# Substitutions in a minibinder against a glycoside hydrolase family 2 domain-containing protein

The target was a glycoside hydrolase family 2 domain-containing protein.

Target sequence: MVIKVLAAESDLTAASNVGNATLVRLYNGHSAVSVITRKDSGGNVIGSATVLNGAVEVFEKNATDTLTASAGGASVKVVKIAFTR

Starting binder sequence: SSEAEVRAAARAEARAQVPGFTDVTITVDIVREGGIYNVDVDAVFVDDGREYEIPFSLEVPVD

Co-folded model of the target and the binder:
Amino acid sequence: MVIKVLAAESDLTAASNVGNATLVRLYNGHSAVSVITRKDSGGNVIGSATVLNGAVEVFEKNATDTLTASAGGASVKVVKIAFTR
Amino acid sequence: SSEAEVRAAARAEARAQVPGFTDVTITVDIVREGGIYNVDVDAVFVDDGREYEIPFSLEVPVD
Repeated sequence: MVIKVLAAESDLTAASNVGNATLVRLYNGHSAVSVITRKDSGGNVIGSATVLNGAVEVFEKNATDTLTASAGGASVKVVKIAFTR
Repeated sequence: SSEAEVRAAARAEARAQVPGFTDVTITVDIVREGGIYNVDVDAVFVDDGREYEIPFSLEVPVD
């Protein structure tokens, strides 16, 4: 799967909806595990994923849902993407 | 919300994902199940002769 990057990369120092993206690439640059939590716009937890140091994950979310990092948020990088068809 | 209203909102959200592109095709598939519309959306755009897509899903309560 090849991706197209659609925006500047940012981080999860604070909770972020990643520019209202519905498709997000996440890189965990923290030196340890970080648990990534998805919440709706009302702050209700939808779910979480454990992401190892150096791992890349692609997440789908609703535009206004936020992501948070349990650890090392300044080193957790996120960006809006599209898939190549 | 009605199915027509849900479809229009889903199309608007999909369009907002690809604001800088003019060659855009949006597909919305809606299935009603109990008190929920299950909405599958795909925004397809062309850039430099290549196709890209942003797929996503929504659950919308039936009022």

All structures and binding effects were predicted by computation rather than measured.

## The binder's strands against target Lys4 and the C-terminus

Phe45→Val shrank a residue in the binder's second strand that lay against target Lys4 and Ala82. In this variant, the binder's predicted hold on the target was far weaker than that of the starting design, which remained the reference. No reliable bound arrangement emerged, so contacts could not explain the loss. Valine may have been too short to fill the space left by the ring.

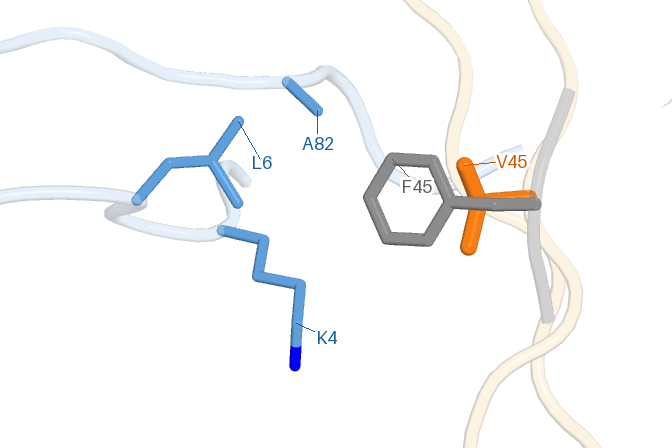
Phe45→Val near target Lys4, Leu6 and Ala82, with the old side chain in gray, the new one in orange and target residues in blue. Here and below, any dashes link polar atoms that lie close in one sampled model; the text goes by what most predictions agree on, which may be fewer bonds.

Glu51→Asp + Tyr52→Asn + Glu53→Thr + Phe56→Ile altered the binder's third strand. Both glutamates had formed salt bridges with target Arg85, the tyrosine had touched target Lys4, Phe83 and Thr84, and the phenylalanine had met target Thr22 and Glu60. Predicted binding by this variant trailed that of the reference by a wide margin. Backbone pairing survived, and new hydrogen bonds reached target Thr84 and Arg85, but the salt bridges to Arg85 and much of the tyrosine's packing disappeared. These losses probably outweighed the gains, though no single substitution could be blamed.

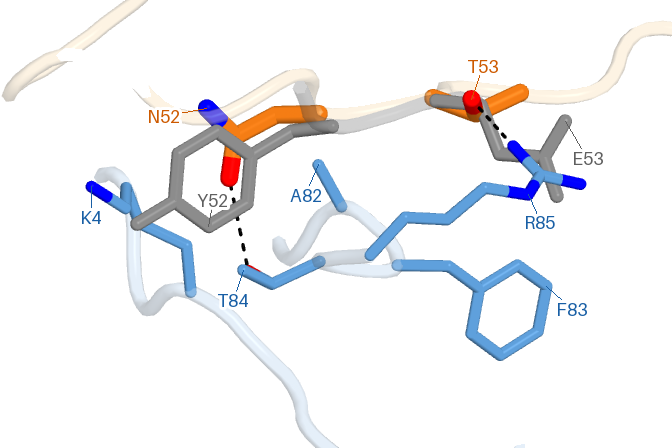
Tyr52→Asn and Glu53→Thr beside target Lys4, Ala82, Phe83, Thr84 and Arg85.

Glu53→Ser changed only the glutamate that paired with the backbone of target Phe83 and bridged to Arg85. It likely made the design a looser binder than the reference. Serine kept the backbone hydrogen bond and still touched the arginine, which suggested that the missing charge pair accounted for the decline.

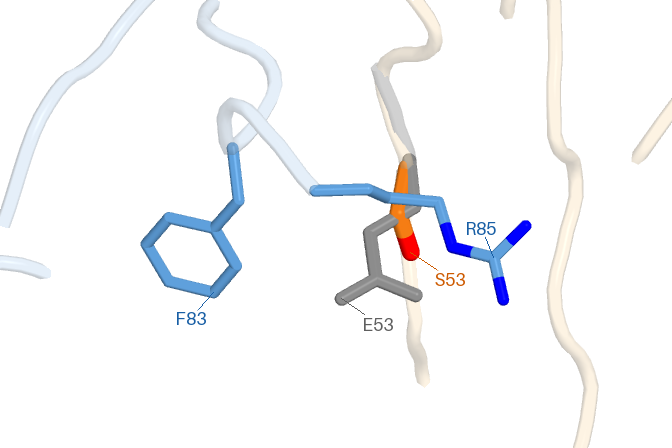
Glu53→Ser beside target Phe83 and Arg85.

## Around target Thr22, Glu60 and Asn62

Gln17→Ile + Phe45→Trp + Glu53→Lys + Leu58→Arg spanned the interface. Gln17, in the binder's helix, had hydrogen-bonded to target Asn20 and Thr22, while binder Leu58 only grazed target Asn62. The phenylalanine and glutamate had made the contacts described above. When these substitutions were introduced into the reference, predicted binding declined sharply. The complex could not be modelled with confidence, leaving the cause open. Lost hydrogen bonds, crowding by tryptophan and repulsion between the new lysine and target Arg85 were all plausible.

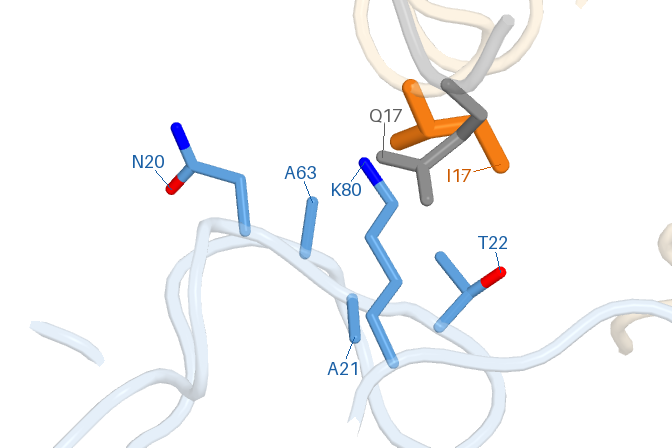
Gln17→Ile among target Asn20, Ala21, Thr22, Ala63 and Lys80.

Phe56→Asn replaced the ring lying against target Thr22 and Glu60 with a small amide. This third-strand substitution strengthened predicted binding, and the variant became the reference. Asparagine still touched Thr22 but no longer pressed on Glu60. In the binder's helix, Glu13 gained contact with target Ala63, and Gln17 with target Lys80. A smaller polar group may have suited the charged neighborhood better and let the helix settle closer.

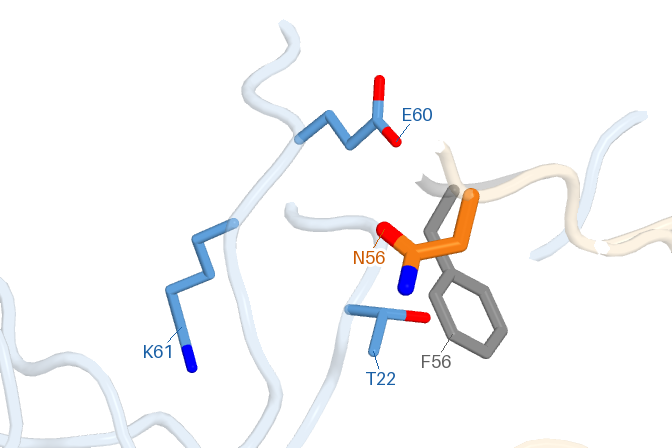
Phe56→Asn beside target Thr22, Glu60 and Lys61.

Glu5→Ala + Ala9→Glu + Pro19→Glu + Asn56→Phe put the ring back in place of the asparagine touching target Thr22. Binder Glu5 and Ala9 had no lasting target contact, and Pro19, in a binder loop, merely brushed target Lys80. The variant's affinity was estimated to be close to that of the reference, and it was not kept. Phe56 met target Glu60 again, the recently gained helix contacts vanished, and the other new residues stayed clear of the target. The contacts did not explain why restoring the ring cost so little here.

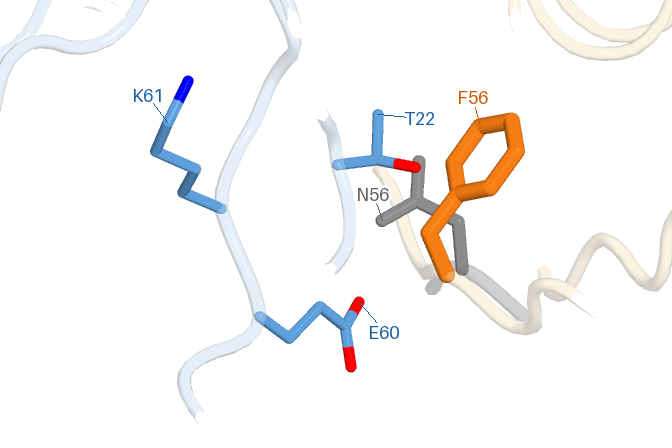
Asn56→Phe beside target Thr22, Glu60 and Lys61.

Leu58→Lys placed a charge in the binder's third strand, where leucine had only skimmed target Asn62. In this variant, the binder's predicted hold on the target was stronger, and the substitution was carried forward. The lysine itself made little contact. Binder Glu13, however, now touched target Thr22 and hydrogen-bonded to the backbone of target Ala63, while binder Phe21 and Asn56 lost their packing. The benefit may have been indirect, with lysine better suited to a partly exposed edge.

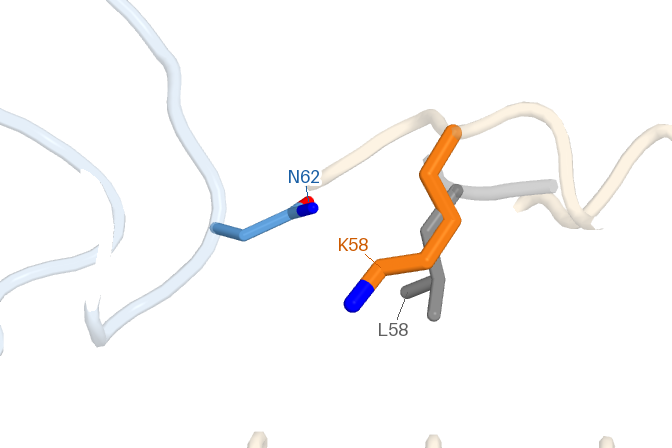
Leu58→Lys beside target Asn62.

## Target Lys4 and the patch facing the binder's helix

Asp47→Phe removed a second-strand carboxylate that lay against target Lys4 and formed a salt bridge with it. Predicted binding by the variant resembled that of the reference, which was retained. The ring still rested on the lysine, so nonpolar contact perhaps made up for the charge pair, or that pair contributed little.

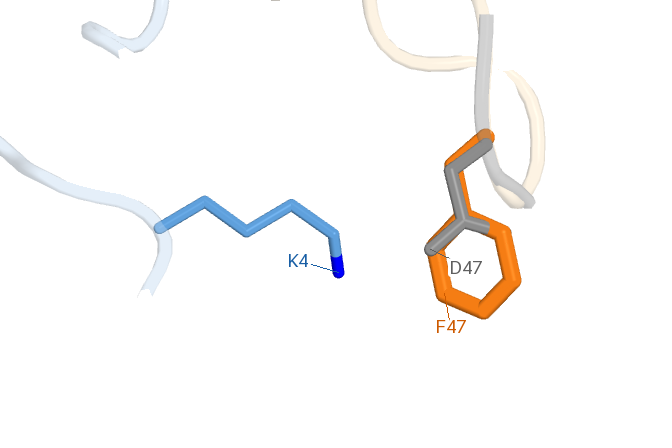
Asp47→Phe beside target Lys4.

Glu13→Phe replaced the helix residue that touched target Thr22 and Ala63 and hydrogen-bonded to the latter's backbone. It likely made the design a far looser binder than the reference. Phenylalanine found no stable contact with the target. Its ring could not accept the backbone hydrogen bond and was possibly too bulky to sit against these loops.

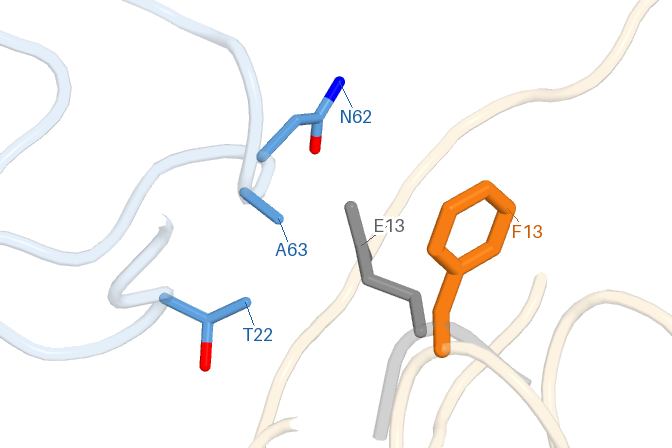
Glu13→Phe near target Thr22, Asn62 and Ala63.

Tyr52→Met exchanged the third-strand ring lying across target Lys4, Phe83 and Thr84 for a flexible chain. When it was introduced into the reference, predicted binding declined. Methionine reached target Lys4, Ala82 and Thr84 but not Phe83, and binder Phe45 lost touch with Lys4. The flat ring probably covered this surface better and helped to position Phe45.

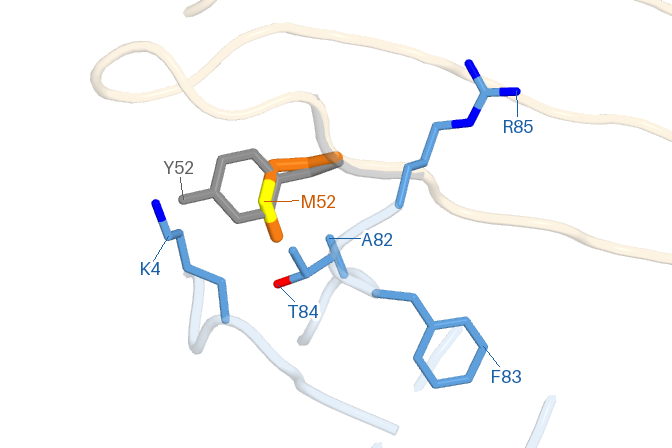
Tyr52→Met among target Lys4, Ala82, Phe83, Thr84 and Arg85.

Gln17→Leu removed an amide that hydrogen-bonded to the backbone of target Asn20 and Thr22 and to the Thr22 side chain. This helix substitution greatly weakened predicted binding relative to the reference. Leucine preserved the packing against target Ala21, Thr22 and Lys80, along with the main-chain bond to Lys80, but the amide's hydrogen bonds were gone. Binder Glu13 also lost its bond to target Ala63. Filling the site was apparently not enough without satisfying its polar groups.

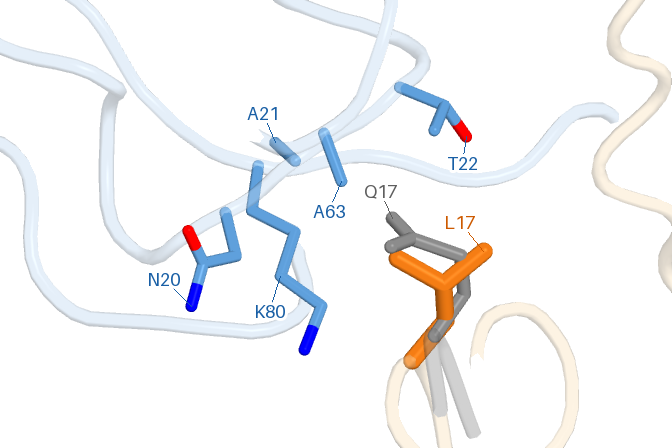
Gln17→Leu among target Asn20, Ala21, Thr22, Ala63 and Lys80.

## Along the strand edge, from target Arg85 to Glu60

Ala16→Ser + Pro19→Glu + Val44→Ile + Ser57→His altered scattered binder positions. The alanine and proline had lightly brushed target Lys80, the valine had leaned on target Arg85, and the serine's backbone had bonded to target Glu60. The variant's affinity was estimated to be higher than that of the reference, and all four substitutions were carried forward. Local contacts changed little, apart from Glu19 staying off the target, but binder Phe21 and Phe45 now reached target Leu6. That hydrophobic packing may have supplied the gain, which could not be assigned to any one substitution.

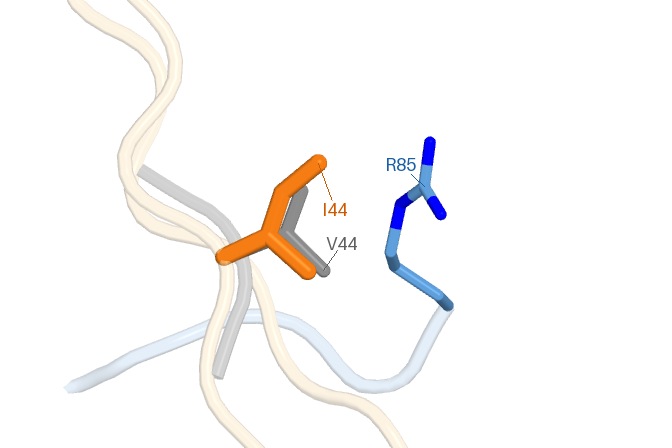
Val44→Ile beside target Arg85.

Glu13→Gln + Arg50→Asn + Glu53→Ile + Asn56→Ser changed the helix and third strand. In the reference, binder Glu13 touched target Thr22, Asn62 and Ala63, Arg50 met target Thr84, and Glu53 bridged to target Arg85. Binder Asn56 by now hydrogen-bonded to target Glu60 and the Lys61 backbone. In this variant, the binder's predicted hold was far weaker. Gln13 kept most of the glutamate's contacts, but Asn50 lost the target, Ile53 packed without a salt bridge, and Ser56 hardly reached Glu60. The polar losses along the strand were a likely joint cause.

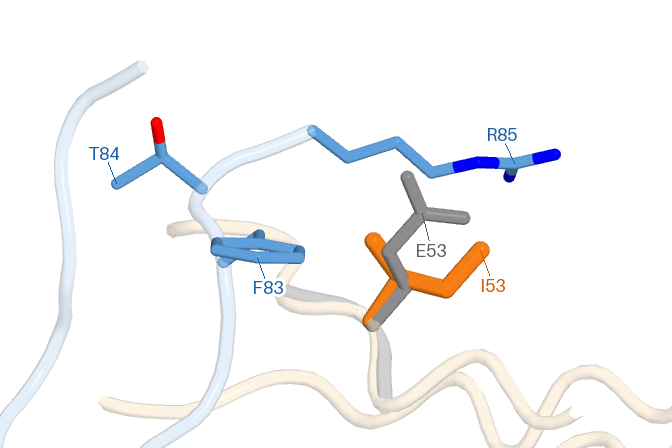
Glu53→Ile beside target Phe83, Thr84 and Arg85.

Pro55→Lys replaced the third-strand proline that rested on target Phe83. Predicted binding by the variant fell far behind that of the reference. Lysine made no persistent contact, and binder Gln17 stopped packing against target Lys80. Proline probably offered the aromatic ring a compact nonpolar partner, and its rigidity may also have shaped the strand.

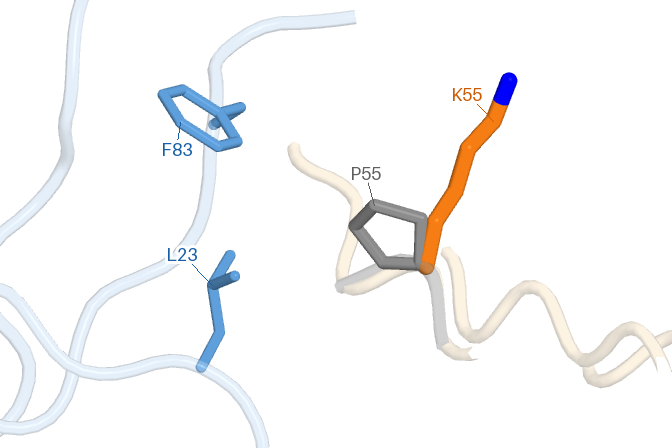
Pro55→Lys near target Leu23 and Phe83.

Asp47→Glu + Arg50→Tyr + Glu53→Phe + Lys58→Val replaced charged binder residues. These had, respectively, bridged to target Lys4, touched Thr84, bridged to Arg85 and hydrogen-bonded to Asn62. The combination likely made the design a much looser binder than the reference. Glu47 kept its salt bridge, but Tyr50 lost contact and Val58 could not make the hydrogen bond. Phe53 spread over target Phe83, Thr84 and Arg85 with no charge to offer, and binder Asn56 lost its bond to target Glu60. Broader packing seemingly failed to repay the combined losses.

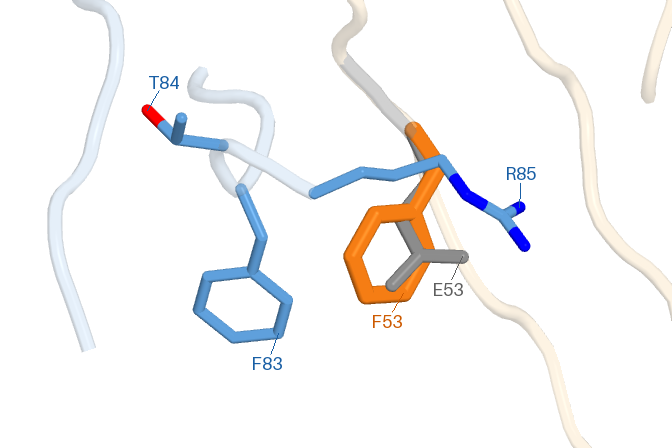
Glu53→Phe beside target Phe83, Thr84 and Arg85.

Glu19→Pro + Ile44→Val + Asn56→Phe + His57→Ser returned four binder positions to their starting residues. Glu19 had been clear of the target, Ile44 had touched target Arg85, Asn56 had bonded to target Glu60 and Lys61, and the His57 backbone had bonded to Glu60. When these substitutions were introduced into the reference, predicted binding declined steeply. Ser57 added a bond to Glu60, but Phe56 traded hydrogen bonds for packing, and binder Phe21 and Phe45 left target Leu6. Either loss may have mattered. Phe56 could not take the blame alone, having been tolerated in an earlier combination.

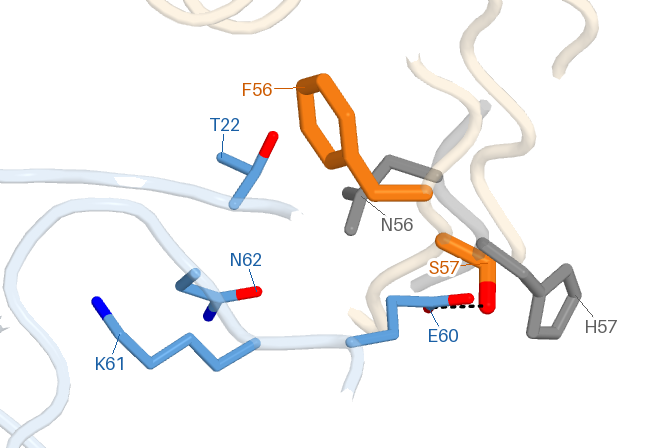
Asn56→Phe and His57→Ser near target Thr22, Glu60, Lys61 and Asn62.

## The whole interface

The best design carried Ala16→Ser + Pro19→Glu + Val44→Ile + Phe56→Asn + Ser57→His + Leu58→Lys. It was predicted to bind far better than the starting design, and its interface was modelled with confidence.

Final binder sequence: SSEAEVRAAARAEARSQVEGFTDVTITVDIVREGGIYNVDVDAIFVDDGREYEIPNHKEVPVD

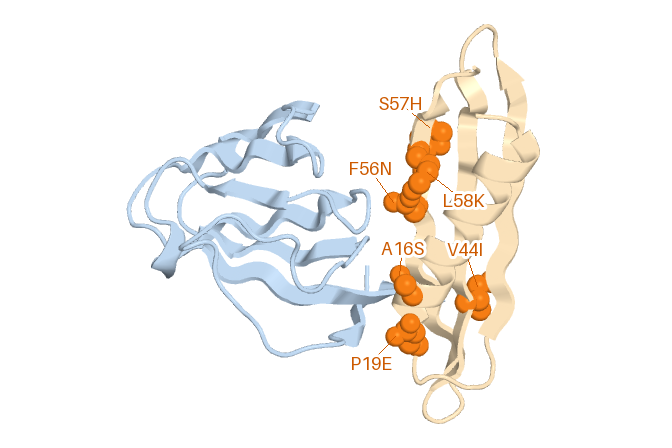
The final complex, with the target in pale blue, the binder in pale orange and side chains that differ from the start as orange spheres.

The predictions favored a binder strand paired with the backbone of target Phe83 and Arg85, with glutamates at binder positions 51 and 53 meeting the arginine, although only Glu53 was tested alone. Beside this pairing they favored rings: binder Phe45 and Tyr52 near target Lys4, and Pro55 on target Phe83. In the helix they favored Glu13 and Gln17, polar side chains able to hydrogen-bond to the target's loop backbones. Near target Glu60 to Asn62, asparagine at binder position 56 and lysine at 58 did better than the original hydrophobic residues, while position 47 accepted either aspartate or phenylalanine.

The predictions argued against shrinking binder Phe45 to valine, exchanging Tyr52 or Pro55 for flexible chains, removing the negative charge at position 53, or placing hydrophobic side chains at positions 13 and 17.